# Shaping a minibinder for a Crp/Fnr family regulator

Burying an oily side chain shields it from water, but burying a polar one costs hydrogen bonds that must be replaced. This site, on a Crp/Fnr family transcriptional regulator from Litoreibacter, presents both kinds across helices, strands and loops. Our binder has 81 residues with which to complement them.

All structures and binding effects here come from computer prediction, not laboratory testing.

Target sequence: MNNSLRFPHLLKASLLNDLPDDKKVELIDLCSVRSFPKQEVVLAQGESTSGMFMVAHGTIEVSYMSEDGHKSIIYHAGEGDALGAIEAIADRPCAATCVAFPNTTVLFCATPLLFEQLKSPVMIRNLAVIFHDMMTRDNMFKSVDQFYSVEQKICVYLHDMSSRNSKFTQSQSYLANVVGCSRQTVNRELGTLRDMNIIDISKGAIGVLDQDALARRIEDLDLSQSSRKN

Starting binder: EETELERLFRFLKRLARQIRSRRGISRINLRYFIRFFKIALRVQAEDSGEADDIDFDELDLDFDDDDDDDDEEEFLRRLRR

Predicted structure:
Amino acid sequence: MNNSLRFPHLLKASLLNDLPDDKKVELIDLCSVRSFPKQEVVLAQGESTSGMFMVAHGTIEVSYMSEDGHKSIIYHAGEGDALGAIEAIADRPCAATCVAFPNTTVLFCATPLLFEQLKSPVMIRNLAVIFHDMMTRDNMFKSVDQFYSVEQKICVYLHDMSSRNSKFTQSQSYLANVVGCSRQTVNRELGTLRDMNIIDISKGAIGVLDQDALARRIEDLDLSQSSRKN
Amino acid sequence: EETELERLFRFLKRLARQIRSRRGISRINLRYFIRFFKIALRVQAEDSGEADDIDFDELDLDFDDDDDDDDEEEFLRRLRR
């Protein structure tokens, strides 16, 4: 079965923006399919890649390990997101570790096929935008990690995930580990957000109801911290 | 009239300058973007037959002075083959 028929939603991926429809289909159908029924490393920080991955279904965790051994989650890639393209093109080590969550399916675009796409000015622009957005997230991550409170980090993390995924399905213990706090602290902040009608929590999944309210809470928490320091 | 290659060059140059002017940008991420930029333009120029028209000196992004680029230039040369 052709990939474009299996995963028709990928034709709307931002990587393919403004390409002719027949070129979108052609690229998607030329990719190979890789399935991850269990959690598995897809790209490892410091190692090379032989191509680009596009999430067809499921979620990929993107994380960075600092020199002191501290793991920080940068974001979660969802359906239509592309990973590893810049590293494959630049022939440079992966800047982050990408882990597929259980039941994740990706399309794999080998480096030679990816280089054929560089003949399209549209594809070059799309890749440049994707890389620019990734660098913007990396800059925000460093600022958030250094200067934000635990409560702010929880909000930033949920806001960023909701922009690319509809739901957070990992445990509260996982979120606590990512943010660097107790499970009790995560539970308290999630309770606050639920009571404010900003998020919904059901059957182990967190859905963001109001992204703008998350952004406002980050700012409000910053002002509250400034008031305490006075 | 501006060609597609010229529009792409202007777009990438603007993006690179925006990235360069921002505080806190990882040096590694900036290097990867510039390397991607050079490779993408070279491939596009060779495909269009306009390779000699690209003025890489005009790109002059000034963050390569500290790099040991012998391996990088050799890599770019291999990609043209």

Each candidate changes the working design, the best binder so far, and is compared with it.

## L15I

Leu15, in the binder's first helix, rests against target Ala128 and His132. Does L15I help or harm binding?

Prediction: It helps, and L15I is carried forward.

Ile15 keeps only Ala128, while binder Ile19 trades target His132 for Phe131 and binder Phe36 reaches target Ile124. Branching nearer the backbone may let neighbouring side chains settle better, although other contacts are lost.

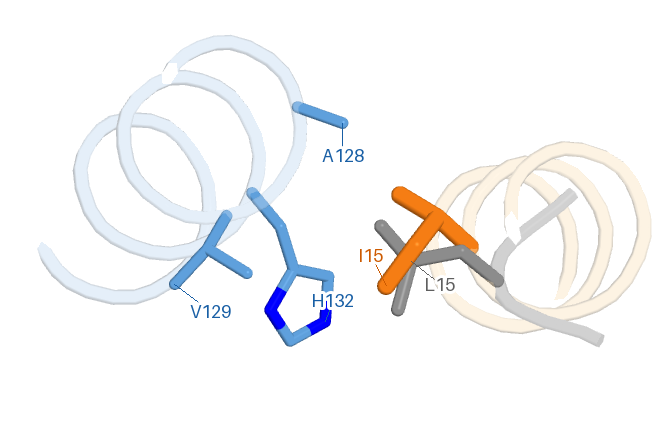
L15I beside target Ala128, Val129 and His132, with the old side chain gray, the new one orange and target residues blue. Throughout, dashed lines are the polar contacts of just the one model drawn; the text goes by what most predictions agree on, which may be fewer bonds.

## E4Y, Q18L and F36Q

In the binder's first helix, Glu4 touches target Pro121 and pairs with Arg125, while Gln18 grazes His132. Second-helix Phe36 nestles among target Ile86, Ile89, Ile124, Leu127 and Ala128. True or false: these changes would cost some binding.

Prediction: True, much is lost.

No reliable bound arrangement emerges. A polar glutamine in that oily pocket is a plausible cause, but its effect is not isolated.

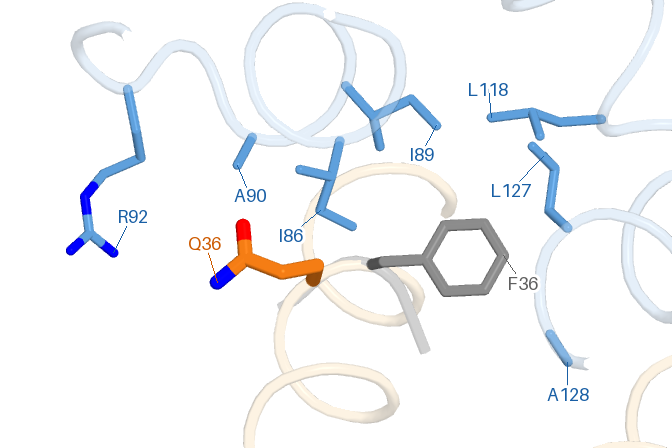
F36Q with target Ile86, Ile89, Leu127 and Ala128.

## E4H, R22K and Y32W

Besides Glu4, this candidate changes loop residue Arg22, which hydrogen-bonds to target His132 and Thr136, and second-helix Tyr32, which lies against target Glu87, Arg92 and Pro93 and bonds to Pro93's backbone. Does it hold on more tightly?

Prediction: Seemingly not; its grip loosens greatly.

The model cannot place it with confidence. Each change could disrupt a polar interaction, so the cause stays open.

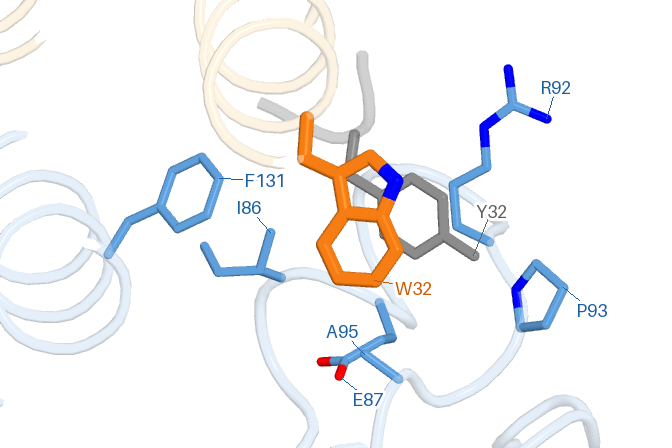
Y32W with target Glu87, Arg92 and Pro93.

## S26G and I39Y

The binder's loop residue Ser26 brushes target Lys142, and second-helix Ile39 sits against target Ile89 and Phe115. True or false: this candidate would outbind the working design.

Prediction: False, it would fall far short.

Its placement is uncertain. Tyrosine may crowd a space suited to isoleucine, or glycine may make the loop too flexible.

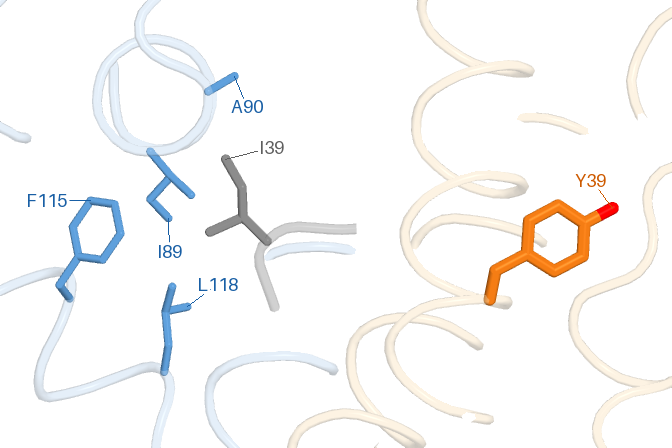
I39Y, laid onto the earlier design's pose, with target Ile89 and Phe115.

## R22K, I25S and Y32F

Binder Arg22 and Tyr32 make the hydrogen bonds described above, and loop residue Ile25 covers target Met135 and Asn139. Are these changes worth making?

Prediction: Probably not; binding falls sharply.

Lys22 and Ser25 scarcely reach the target. Phe32 meets target Glu87, Arg92 and Phe131, but has no hydroxyl to offer Pro93's backbone. Lost hydrogen bonds and lost packing may both contribute.

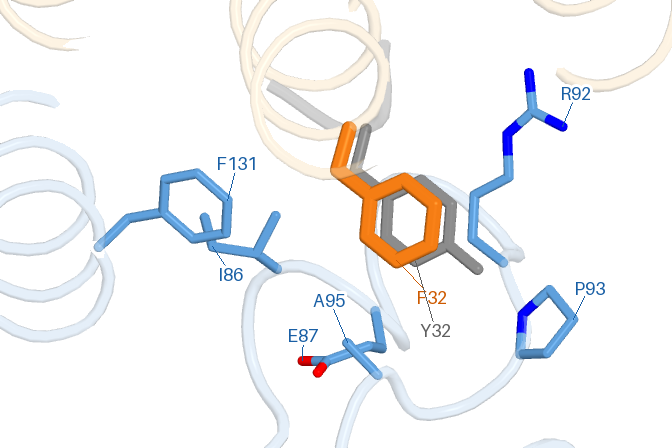
Y32F with target Glu87, Arg92, Pro93 and Phe131.

## L12N

Leu12, in the binder's first helix, leans on target Ile124. Is L12N a help or a hindrance to binding?

Prediction: A large hindrance.

Asn12 hydrogen-bonds to target His132, but binder Phe11, Ile15 and Ile19 all lose packing contacts. The new bond apparently cannot repay the lost hydrophobic fit along this helix.

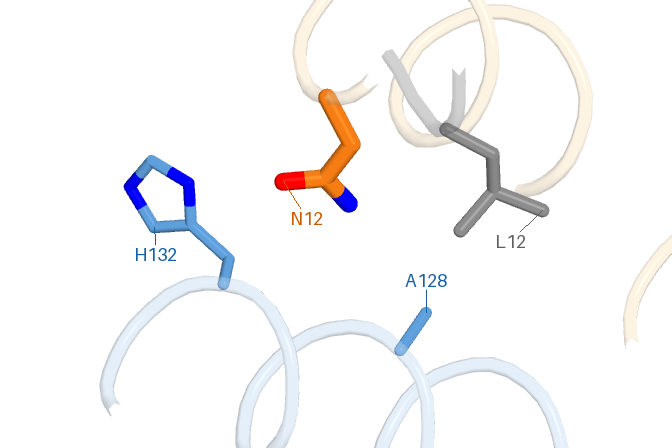
L12N with target Ala128 and His132, the old binder laid onto the new pose.

## F36Y

Binder Phe36 fills the hydrophobic pocket around target Ile89 and Leu127, and F36Y adds just a hydroxyl. True or false: this would sacrifice binding.

Prediction: True, and the loss is large.

No dependable complex is found. The pocket probably offers the hydroxyl neither room nor a partner. A dislike of polar groups would also fit the earlier glutamine candidate.

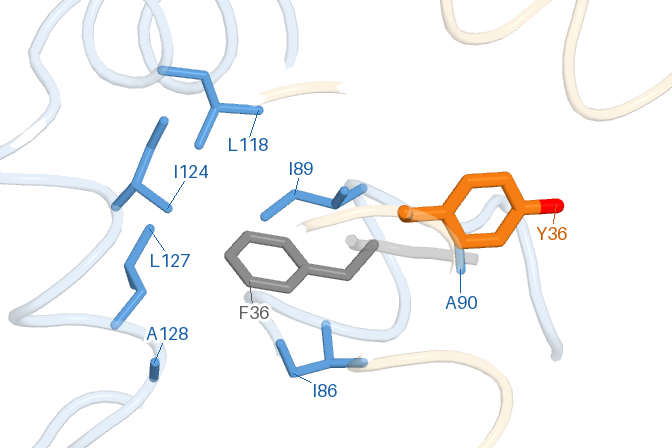
F36Y with target Ile86, Ile89, Ile124, Leu127 and Ala128.

## I19L and F75R

First-helix Ile19 touches target Phe131 and Met135, while third-helix Phe75 has no lasting contact with the target. Does this candidate grip more tightly?

Prediction: Seemingly yes, and both changes join the working design.

Leu19 lies against target His132 and Met135, and Arg75 forms a salt bridge with target Glu67. Binder Arg23 and Asn29 gain hydrogen bonds to target Asn139 and Asp138, though Arg22 and Phe36 lose some contacts. The charge pair, the repacking or both may explain the gain.

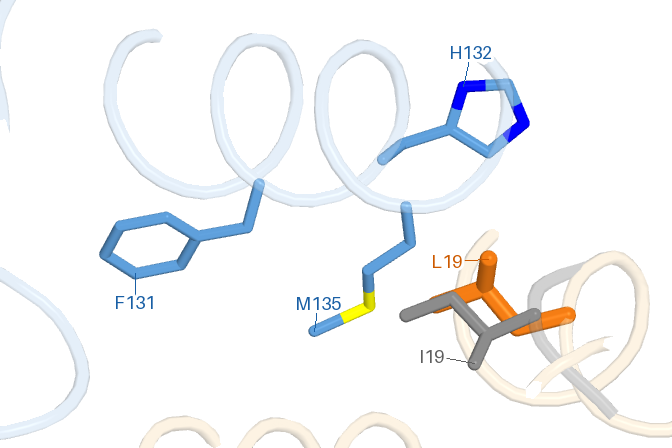
I19L with target Phe131, His132 and Met135.

## F11R

Phe11, in the binder's first helix, lies against target Arg125. True or false: F11R would bind better than the working design.

Prediction: False, it would do far worse.

Arg11 still touches Arg125, but places one positive charge beside another. It also gives up a flat ring that probably suits the target arginine's broad face.

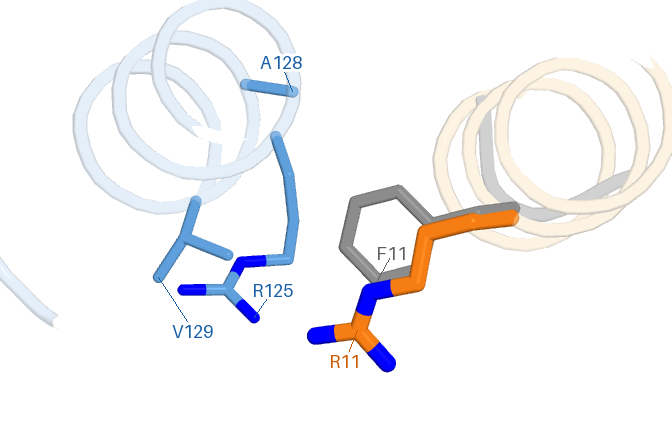
F11R with target Arg125, Ala128 and Val129.

## F11L, L76Y and R77K

Binder Phe11 covers target Arg125. In the third helix, Leu76 touches target Gln45 and Ala95 and shares a backbone hydrogen bond with Gly46, which binder Arg77 also contacts. Is this combination worthwhile?

Prediction: Probably not; binding declines.

The binder shifts. Leu11 stays on Arg125, Tyr76 moves to target Phe115, and Lys77 finds no stable partner. Either the missing ring at 11 or the rearrangement could be responsible.

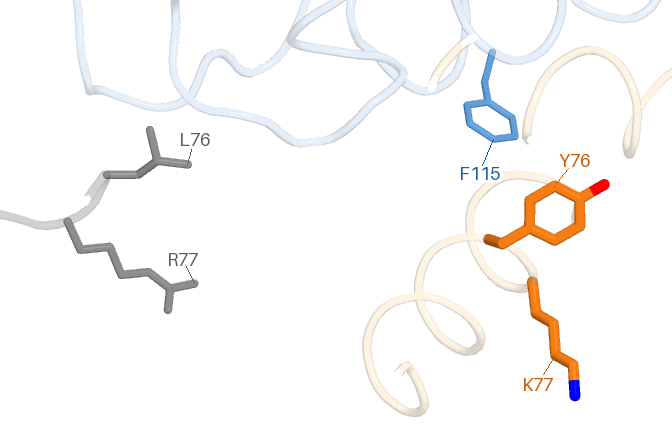
L76Y and R77K with target Phe115, the old binder laid onto the new pose.

## L76V

Binder Leu76 sits at the target's Gln45, Gly46 and Ala95. Does L76V alone help or harm binding?

Prediction: Neither, really, so leucine stays.

Val76 meets target Phe115 instead, as does binder Val43, while binder Arg78 loses its salt bridge to target Glu67. Gains and losses may cancel.

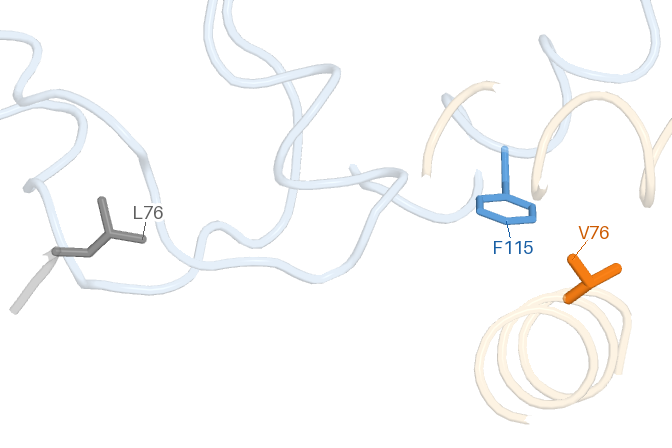
L76V with target Phe115, the old binder laid onto the new pose.

## Q18E and L79F

Binder Gln18 grazes target His132, and third-helix Leu79 rests on target Gln45 and Met65. True or false: these changes would weaken binding.

Prediction: False; binding is retained, without a gain, and neither change is kept.

Glu18 hydrogen-bonds to His132. Phe79 moves to target Phe115, while binder Leu76 and Arg77 lose packing contacts. The third helix seems to have alternative resting places.

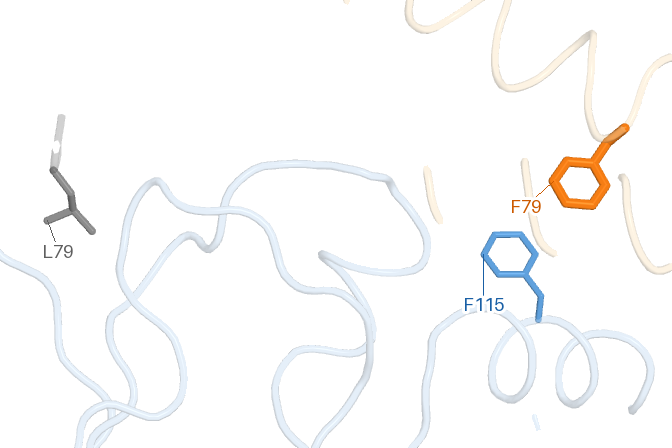
L79F with target Phe115, the old binder laid onto the new pose.

## L19F and A40L

Binder Leu19 contacts target His132 and Met135, and second-helix Ala40 sits against target Ile124. Do larger side chains tighten the hold?

Prediction: Seemingly not; it becomes much weaker.

The model settles on no trustworthy placement. Extra bulk at either position could wedge the partners apart.

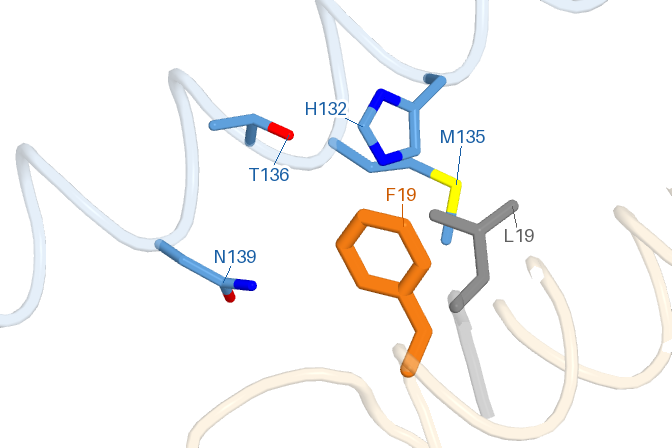
L19F with target His132, Met135, Thr136 and Asn139.

## Q18E

Binder Gln18, just within reach of target His132, now changes alone. True or false: Q18E would outperform the working design in binding.

Prediction: False, the two would roughly tie, so glutamine remains.

Glu18 again bonds to His132, while binder Asn29 loses its bond to target Asp138. A hydrogen bond at the interface's edge may add little because water competes for it.

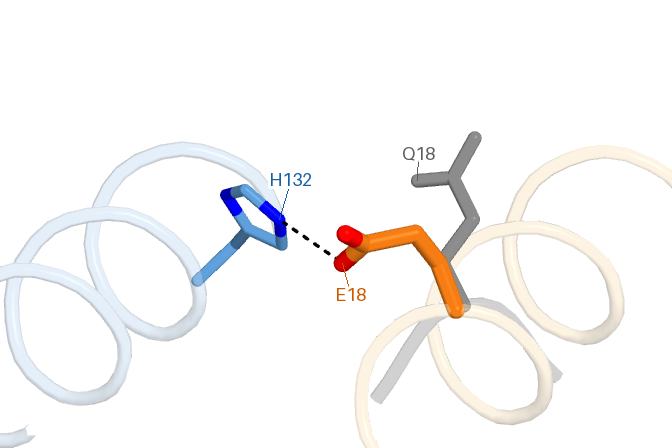
Q18E with target His132.

## F11E

F11E replaces the binder ring lying on target Arg125 with a negative charge. Is it worth trying?

Prediction: Probably not; binding drops steeply.

Glu11 hardly touches Arg125 and forms no salt bridge. Since either charge fares badly here, losing the ring's packing is a likelier explanation than repulsion alone.

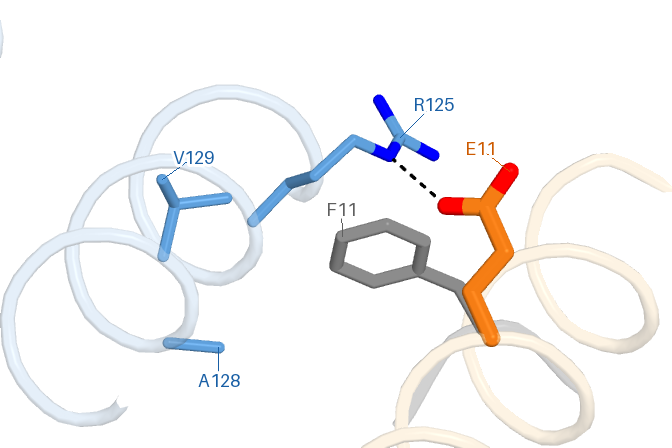
F11E with target Arg125, Ala128 and Val129.

## A40Q

Binder Ala40 presents only a methyl group to target Ile124. Is A40Q good or bad for binding?

Prediction: Very bad.

No convincing bound arrangement remains. Glutamine is both larger and polar, and limited room would also fit the earlier candidate containing Leu40.

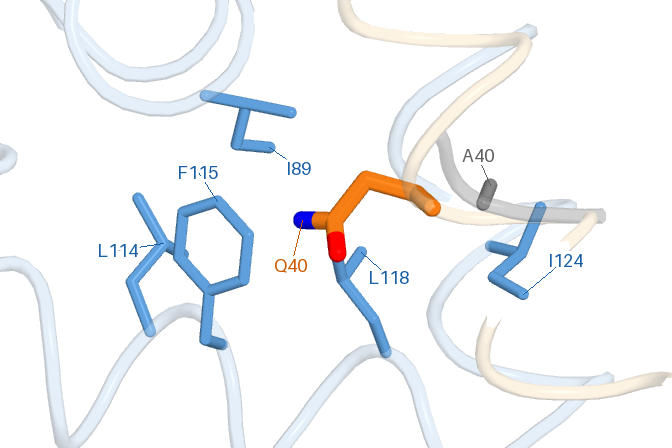
A40Q, laid onto the earlier design's pose, with target Phe115, Leu118 and Ile124.

## F11K, L19Y and R75K

Binder Phe11 covers target Arg125, Leu19 meets target His132 and Met135, and Arg75 pairs with target Glu67. True or false: these changes would give up some binding.

Prediction: True, a great deal.

Lys11 makes no persistent contact, Tyr19 keeps only Met135, and Lys75 just skims Glu67. The result fits the other replacements of Phe11, though all three changes may contribute.

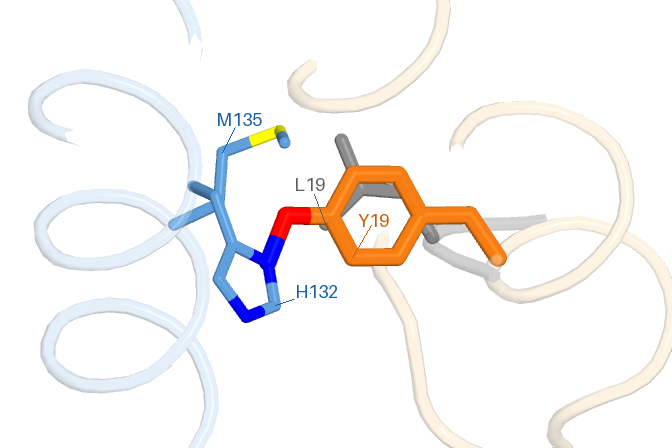
L19Y with target His132 and Met135.

## I25V, N29M and Q44F

Binder Ile25 covers target Met135 and Asn139. In the second helix, Asn29 touches target Met135 and bonds to Asp138, while Gln44 contacts target Pro121 and Ile124 and bonds to the backbone of Leu118 and Lys119. Does this candidate hold on more firmly?

Prediction: Seemingly yes, and all three changes are kept.

Val25's backbone hydrogen-bonds to Asn139, Met29 spans target Ile86 and Met135, and Phe44 covers Pro121 and Ile124. Binder Ala40 and Val43 also reach target Leu118 and Phe115, respectively. Broader hydrophobic coverage may outweigh the lost hydrogen bonds, but no single change can be credited.

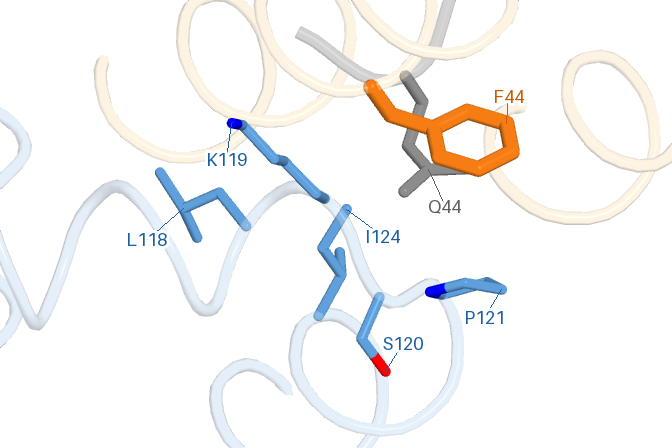
Q44F with target Leu118, Lys119, Pro121 and Ile124.

## What this target wants from a binder

The best design carries L15I, I19L, I25V, N29M, Q44F and F75R. Its modelled interface is confident, and its predicted binding is far better than the starting binder's.

Final binder: EETELERLFRFLKRIARQLRSRRGVSRIMLRYFIRFFKIALRVFAEDSGEADDIDFDELDLDFDDDDDDDDEEERLRRLRR

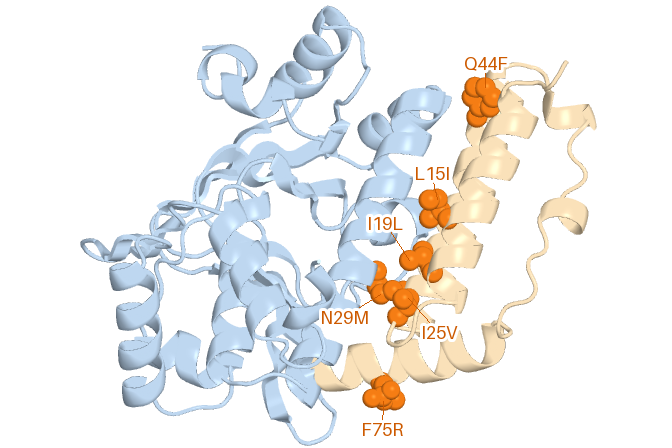
The whole final complex, with the target pale blue, the binder pale orange and side chains that differ from the start as orange spheres.

The predictions favor a closely fitted hydrophobic face on the binder's first two helices. The clearest preferences are for Phe36 in the pocket around target Ile89 and Leu127, Phe11 against target Arg125, and Leu12 and little Ala40 against target Ile124. Isoleucine is preferred to leucine at binder position 15.

Support for binder Leu19, Val25, Met29, Ile39 and Phe44 comes from combined changes and is less certain. The same holds for Tyr32 at the target's Pro93 backbone, Arg22 near target Thr136, and Arg75 near target Glu67. Binder positions 18, 76 and 79 tolerate some variation without a predicted gain.

The predictions argue against charge at binder position 11, polar groups at 12 and 36, and probably extra bulk at 40. They favor covering the target's oily surface over trading that packing for a hydrogen bond.